# Mutating a nanobody against a bacterial HXTX phosphoesterase

Target, the bacterial phosphoesterase HXTX: MKTLHPLILTAKIADADLQPFDDLRQKHFPPDRNFLRAHLTMFHRLPGEYIDKIIEDLQDVAEVHSATAEVSGIRHLGAGVAFTITSPELLEIHLRLKQVWRPWLGGQDMQKWQPHITIQNKVSRTTADATYQKLAAEFRPHSIEIVGLDLWRYMGGPWEHNTSQAFRPWLDR

Starting nanobody (VHH): QVQLVESGGGLVQAGGSLRLSCAASGSDFSKYDFGWYRQAPGKQRELVAAIFKSGTTYYADSVKGRFTLSRDNAKNTVYLQMNSLKPEDTAVYYCNVLLRNEYWGQGTQVTVSS

Structure prediction before any mutation:
Amino acid sequence: MKTLHPLILTAKIADADLQPFDDLRQKHFPPDRNFLRAHLTMFHRLPGEYIDKIIEDLQDVAEVHSATAEVSGIRHLGAGVAFTITSPELLEIHLRLKQVWRPWLGGQDMQKWQPHITIQNKVSRTTADATYQKLAAEFRPHSIEIVGLDLWRYMGGPWEHNTSQAFRPWLDR
Amino acid sequence: QVQLVESGGGLVQAGGSLRLSCAASGSDFSKYDFGWYRQAPGKQRELVAAIFKSGTTYYADSVKGRFTLSRDNAKNTVYLQMNSLKPEDTAVYYCNVLLRNEYWGQGTQVTVSS
């Protein structure tokens, strides 16, 4: 389905956990092409014409507890570098929403979801090779907290925030 | 609320088979999406297979073609048939309702020897 008002869905990462990726993005992403903070995209193009239904669906899946994700690796993108993310909870949310939204999804969102945080793109292969080698040598797997979902409007480069859905915090025992 | 009990784990040689069971009681079985998960020592728990109330299934790449998820509505039970087992399948296996991350049962241990 083609839409005139595309929306993007991202996982909401706790700010302290996002900051190191955003610092790397500021350093390595070409500044004249960098409209965004670091982010973890779940769906790239949702129809804004159906935003009320989309928000209802997001509210339904956000009735989960906050989740830990693993930063499990680093990938060479050819023209950049990304970190790979593993989260059973985000996978479950993504699978649920994909079933409901299937009639609306384009080719990119119908592919197998490979969660990642891009910190560099749109650079030469030589530049990406250098960044990859440095970051891979320093890389250690670690955990980050996923605290909700963010919905954005695509504005031709930058994204305009629309709404957040917070996950429930864990109760102390 | 639905209550779930895992069973059927054990020790098996590589190439062998096991059938795990997830018995449900309480609420209406047919309204839930179910998943099997596994956790090896020192690793994050992962979703292995899921069956949605629509009938659609999901399988992790590491098990696709070897594991088959099914359900028996008369017994309110979800089954995971595990064939061509490999040592890397060794883990504690859990079943749960999808998107319910606040409760986990004891699980059932699967050990695959080489």
């Amino acid at each position: 389905m083609k839409t005139l008002h595309p929306l993007i869905l991202t996982a909401k990462i706790a700010d302290a956990d996002l900051q190191p990726f955003d610092d790397l993005r500021q350093k390595h992403f070409p500044p004249d092409r960098n409209f965004l903070r670091a982010h973890l995209t779940m769906f790239h193009r949702l129809p804004g014409e159906y935003i009320d239904k989309i928000i209802e669906d997001l509210q339904d899946v956000a009735e989960v507890h906050s989740a830990t994700a693993e930063v499990s690796g680093i990938r060479h993108l050819g023209a950049g570098v990304a970190f790979t993310i593993t989260s059973p909870e985000l996978l479950e949310i993504h699978l649920r929403l994909k079933q409901v939204w299937r009639p609306w999804l384009g080719g990119q969102d119908m592919q197998k979801w490979q969660p990642h945080i891009t910190i560099q793109n749109k650079v030469s292969r030589t530049t990406a090779d250098a960044t990859y080698q440095k970051l891979a040598a320093e890389f250690r797997p670690h955990s980050i907290e996923i605290v909700g979902l963010d919905l954005w409007r695509y504005m031709g480069g930058p994204w305009e925030h629309n709404t957040s859905q917070a996950f429930r915090p864990w109760l102390d025992r | 609320q639905v209550q779930l009990v895992e069973s059927g784990g054990g020790l098996v040689q590589a190439g062998g088979s096991l059938r795990l069971s997830c018995a449900a009681s309480g609420s209406d079985f047919s309204k839930y999406d179910f998943g099997w998960y596994r956790q090896a020592p020192g690793k994050q728990r992962e979703l292995v297979a899921a069956i949605f109330k629509s009938g659609t299934t999901y399988y992790a790449d590491s098990v696709k073609g070897r594991f088959t998820l099914s359900r028996d509505n008369a017994k309110n039970t979800v089954y995971l048939q595990m064939n061509s087992l490999k040592p890397e399948d060794t883990a504690v296996y859990y079943c749960n309702v999808l998107l319910r991350n606040e409760y986990w049962g004891q699980g059932t241990q699967v050990t695959v020897s080489s």

The site is mostly helical, with the target's Leu91, Ile93 and Leu95 among its polar Glu92, Arg96 and Gln99, and a neighbouring loop carrying Val64 and His65. Numbering is sequential along each chain and follows no antibody scheme. The structures and effects on binding all come from prediction, so treat them as plausible estimates that nobody has measured.

At the start, binder Asp33 and Asp61 form salt bridges with target Arg96 and Lys112 respectively, and binder Tyr37 hydrogen-bonds to target Glu92. CDR2 covers target Leu91 and Leu95, while CDR3 reaches toward the loop.

## CDR2 and the helix face from Leu91 to Gln99

The first variant combines S54D in CDR2 with E102G in CDR3, and it scores above the starting design. Binder Ser54 only grazes target Gln99, whereas Asp54 hydrogen-bonds to it, a natural pairing of carboxylate and amide. Binder Gly102 gives up most of the glutamate's packing against target His65 and Trp170, and binder Thr56 loosens from target Gln99. Neither mutation can be credited alone, and both carry forward.

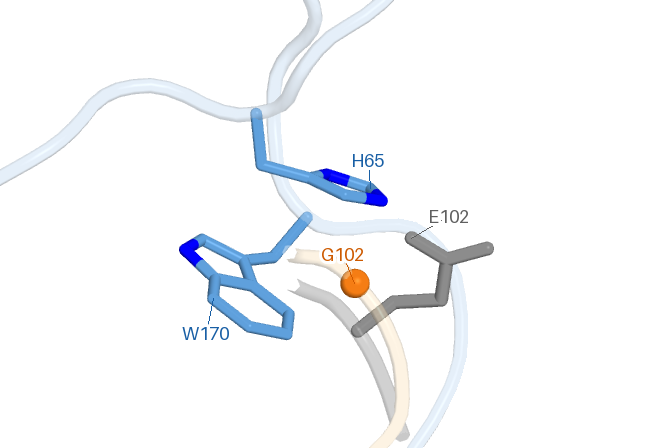
E102G, with the old side chain in gray, the new residue in orange, and target His65 and Trp170 in blue. Here and below, any dashes link polar atoms that lie close in one sampled model; the text follows the consensus of the predictions, so the two can differ.

Adding K53E and Y58W, both in CDR2, puts the variant far below the best design so far. Binder Lys53 has no consistent target contact beforehand, while Tyr58 rests against target Leu91 and Leu95. The variant cannot be placed reliably, so the bulkier ring, the charge reversal or both could be responsible.

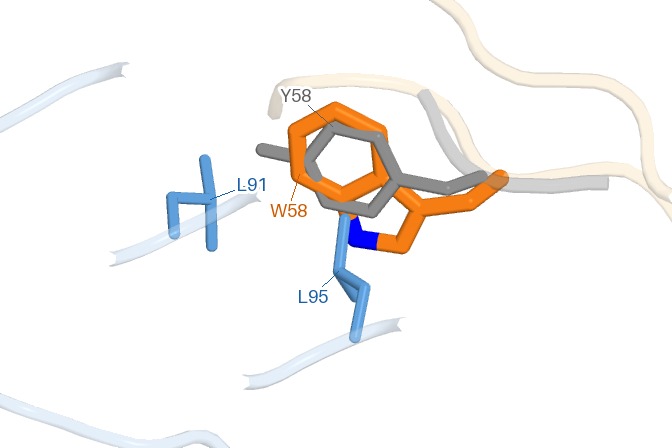
Y58W overlaid on the earlier pose, with target Leu91 and Leu95.

D54T scores far below the best design so far. Threonine is neutral and branches close to the backbone, so it may be unable to reproduce the aspartate's hydrogen bond to target Gln99. There is no dependable complex to check this against.

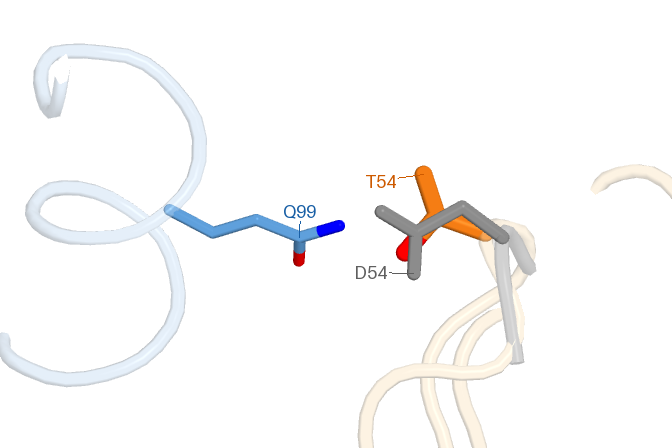
D54T overlaid on the earlier pose, beside target Gln99.

With Y58F, the design lands far below the best so far. Only a hydroxyl is removed, yet the ring loses target Leu91 while keeping Leu95. Binder Leu47 also leaves target Leu91, and binder Phe52 leaves target Leu95. A new hydrogen bond from binder Thr56 to target Gln99 does not compensate. The hydroxyl may help orient the ring and its hydrophobic neighbours.

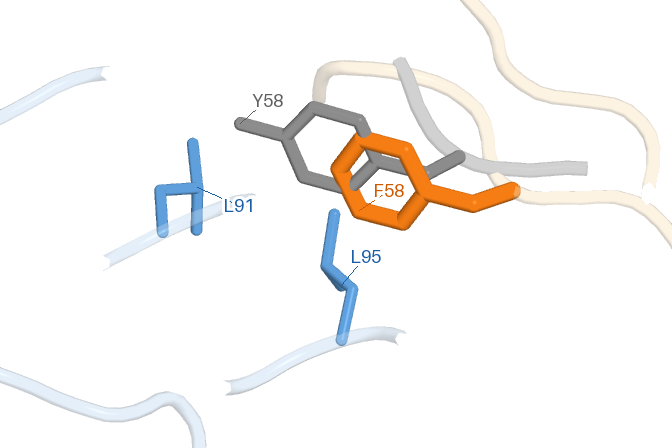
Y58F with target Leu91 and Leu95.

F52V, also in CDR2, scores below the best design so far. The phenylalanine lies against target Leu95 and Gln99, but valine only brushes target Gln99 and Val100, and the nanobody sits differently. Valine probably lacks the reach to cover this part of the helix.

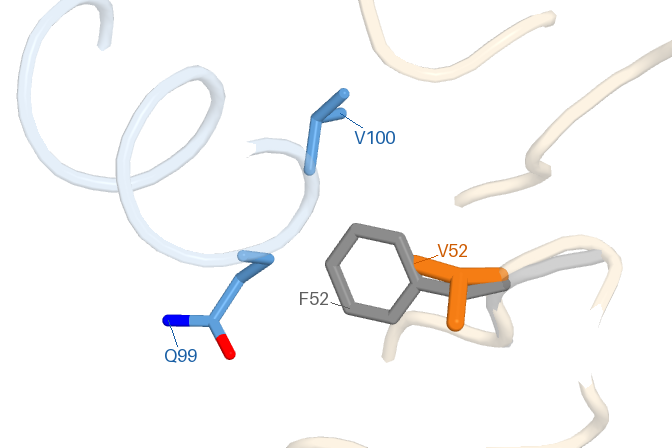
F52V with target Gln99 and Val100, the old binder overlaid on the new pose.

## Around target Glu92, Arg96 and the adjacent leucines

Pairing D33N in CDR1 with L98G in CDR3 gives a variant far below the best design so far. Asparagine removes the charge that pairs with target Arg96, and glycine removes the side chain resting on target Glu92. Either loss could matter, and the prediction settles on no clear binding mode.

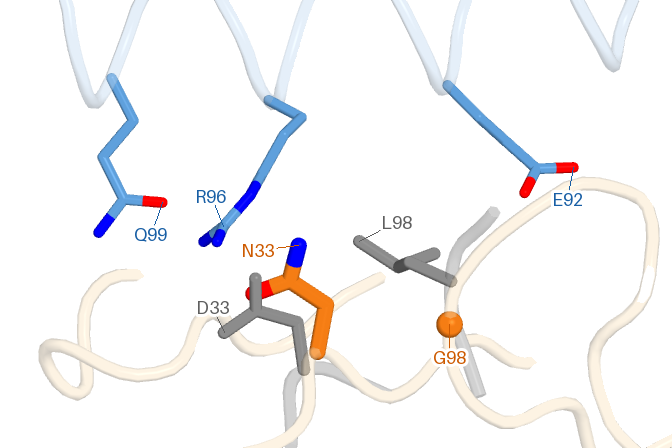
D33N and L98G overlaid on the earlier pose, with target Glu92, Arg96 and Gln99.

Back in CDR2, Y58I scores far below the best design so far. The pose becomes uncertain. Isoleucine is hydrophobic, but its short, branched shape presumably cannot span target Leu91 and Leu95 as tyrosine does.

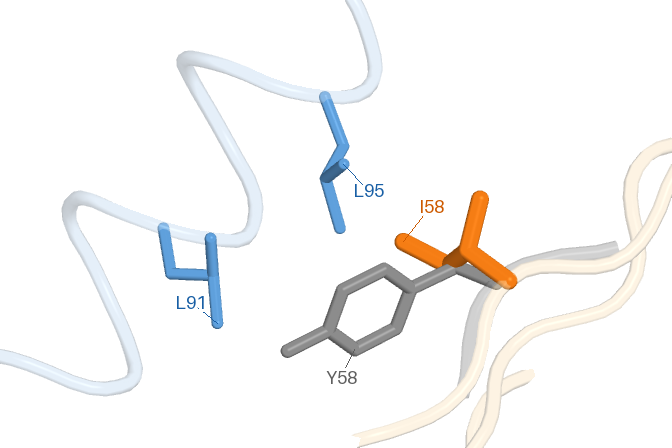
Y58I overlaid on the earlier pose, with target Leu91 and Leu95.

Y58L also falls far below the best design so far, again without a trustworthy complex. Taken with the other replacements, this suggests that covering the two target leucines takes more than hydrophobicity, and that tyrosine's ring and hydroxyl both count.

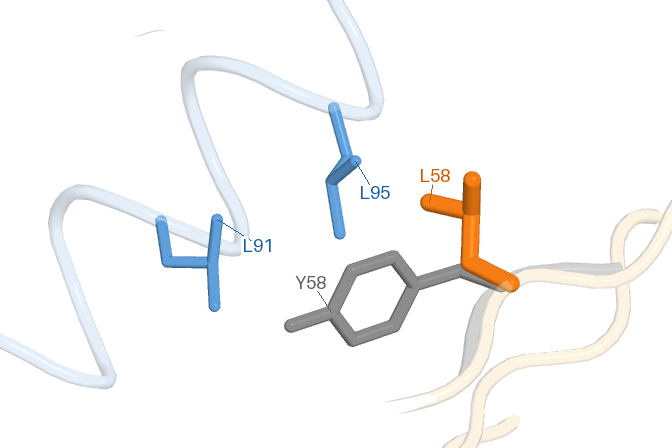
Y58L overlaid on the earlier pose, with target Leu91 and Leu95.

## CDR3 and the pocket beside target Val61

L98R with L99M scores far below the best design so far. Binder Leu99 nestles among target Val61, Val64, Glu92, Ile93 and Arg96, with its backbone hydrogen-bonded to that glutamate. Methionine changes the shape in this pocket, while binder Arg98 may bring positive charge near target Arg96. With no reliable pose, neither explanation can be singled out.

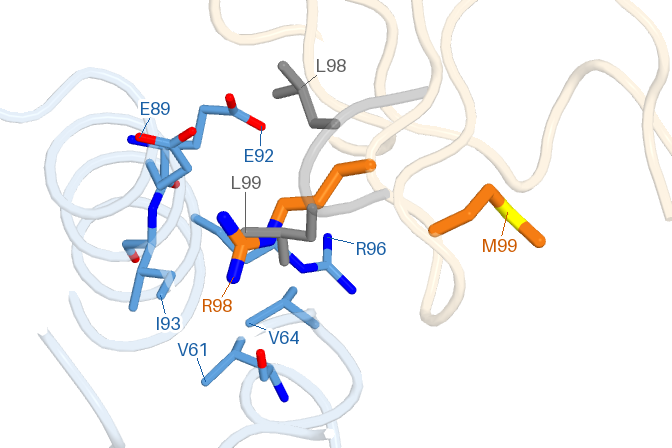
L99M and L98R overlaid on the earlier pose, with target Val61, Val64, Glu89, Glu92, Ile93 and Arg96.

The variant carrying L99Y and G102Q comes out far below the best design so far. Tyrosine may be too large for the leucine's pocket, and glutamine restores a side chain near target His65 and Trp170. The placement is too uncertain to separate their effects.

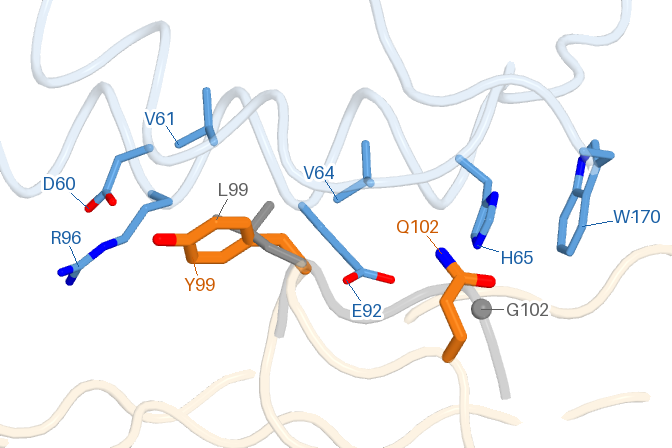
L99Y and G102Q with target Asp60, Val61, Val64, His65, Glu92, Arg96 and Trp170.

## The loops flanking target Arg96 and Gln99

T56G in CDR2 scores above the best design so far and is kept. The contacts do not explain why. Both residues only skim target Gln99, binder Gln44 loses its packing against target Pro88, and binder Leu47 and Tyr58 lose theirs against target Leu91. Glycine might let the loop adopt a more comfortable backbone shape.

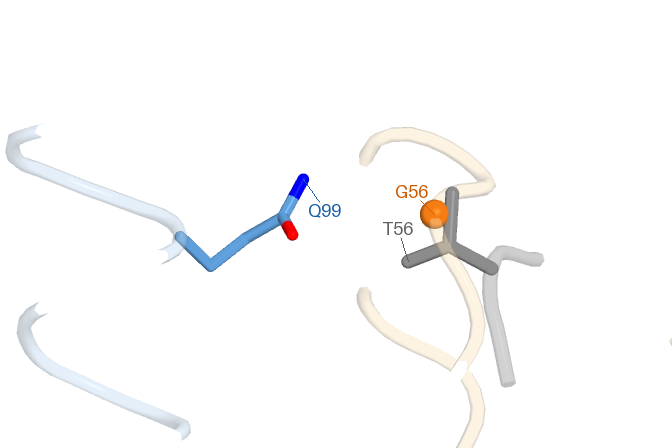
T56G beside target Gln99.

On this Gly56 background, L98T scores far below the best design so far. Binder Leu98 now makes a backbone hydrogen bond to target Arg96, whereas Thr98 has only faint contact with target Glu92 and Arg96. A side-chain swap can cost a backbone interaction, perhaps because it shifts the loop.

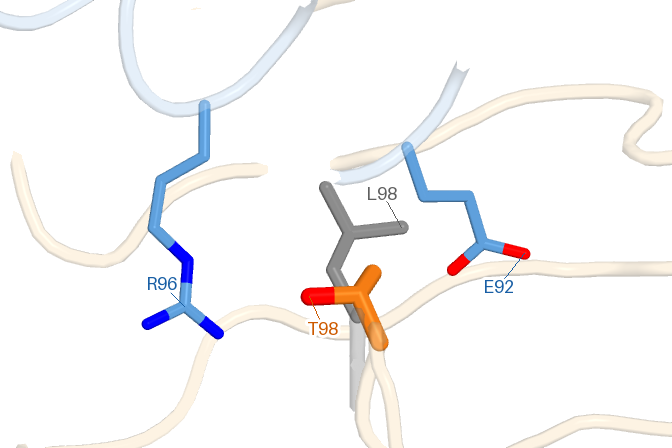
L98T with target Glu92 and Arg96.

Together, D33Y and F52D drop the variant far below the best design so far. One removes the charge facing target Arg96, and the other puts a carboxylate where a ring covers target Leu95 and Gln99. Both look chemically unfavourable, but no credible pose emerges to show which matters more.

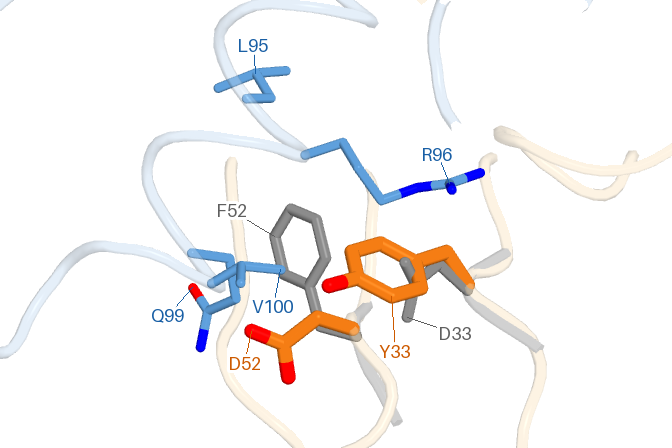
D33Y and F52D overlaid on the earlier pose, with target Leu95, Arg96, Gln99 and Val100.

D54Y ends up far below the best design so far. Binder Asp54 both hydrogen-bonds to and leans on target Gln99, while tyrosine merely grazes target Val100. Like the threonine result, this suggests that a compact carboxylate suits the position.

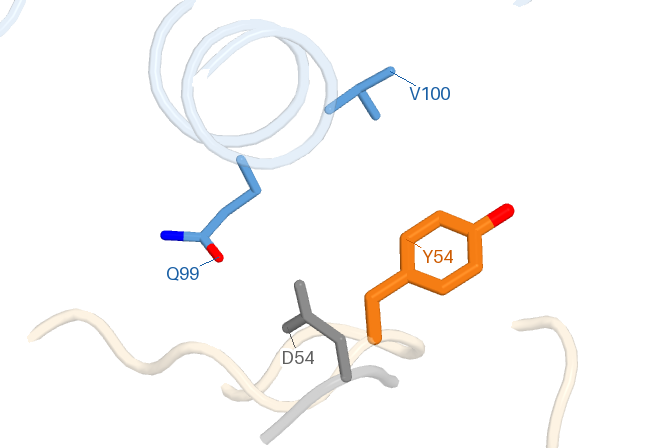
D54Y with target Gln99 and Val100.

L99Q in CDR3 scores above the best design so far and is carried forward. The glutamine keeps the backbone hydrogen bond to target Glu92 and the packing against target Ile93 and Arg96. It trades the leucine's other packing for hydrogen bonds to target Arg96 and the backbone of target Val61. Binder Phe52 and Leu98 also settle against target Arg96. The pocket seems to reward an amide that reaches its polar groups, which leucine's side chain cannot bond to.

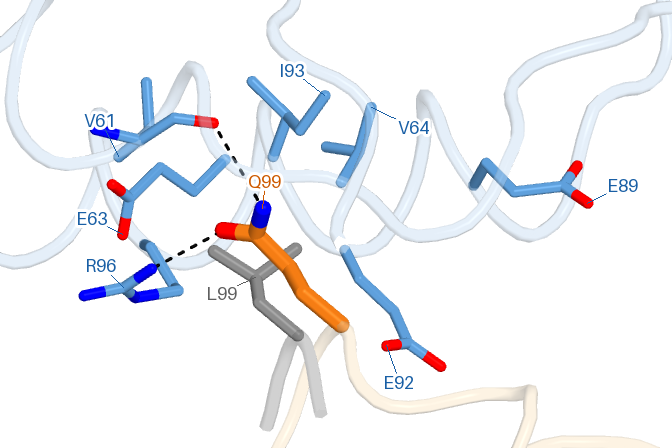
L99Q with target Val61, Glu63, Val64, Glu89, Glu92, Ile93 and Arg96.

## The whole interface

The best design overall carries S54D, T56G, L99Q and E102G. It scores far above the start, with a confidently predicted interface.

Final nanobody: QVQLVESGGGLVQAGGSLRLSCAASGSDFSKYDFGWYRQAPGKQRELVAAIFKDGGTYYADSVKGRFTLSRDNAKNTVYLQMNSLKPEDTAVYYCNVLQRNGYWGQGTQVTVSS

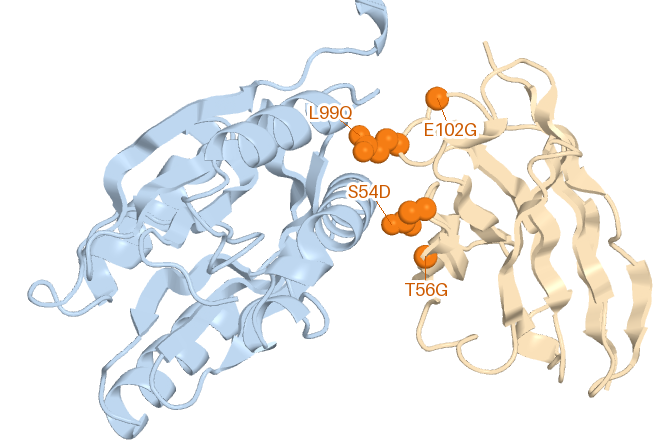
The final complex, with the target in pale blue, the binder in pale orange and the side chains that differ from the start as orange spheres.

The predictions favor a binder that surrounds target Arg96, with a negative charge at binder position 33, packing from Phe52 and Leu98, and a hydrogen-bonding glutamine at 99. Along the helix, they favor binder Asp54 facing target Gln99, and binder Phe52 and Tyr58 over target Leu95. Glycine is preferred to threonine at binder position 56 and is accommodated at 102.

Binder Tyr37, Asp61 and Asn101 add polar links to target Glu92, Lys112 and Glu89 respectively, though no variant tests them. Binder Lys53 ends up near the like charge of target Arg96, a possible liability that is never changed alone.

For predicted binding, avoid replacing binder Tyr58, even with phenylalanine, shrinking Phe52 or Leu98, or putting threonine or tyrosine at 54. Removing the charge at binder position 33 or placing a large ring at 99 also looks unfavourable, although that evidence comes only from paired mutations.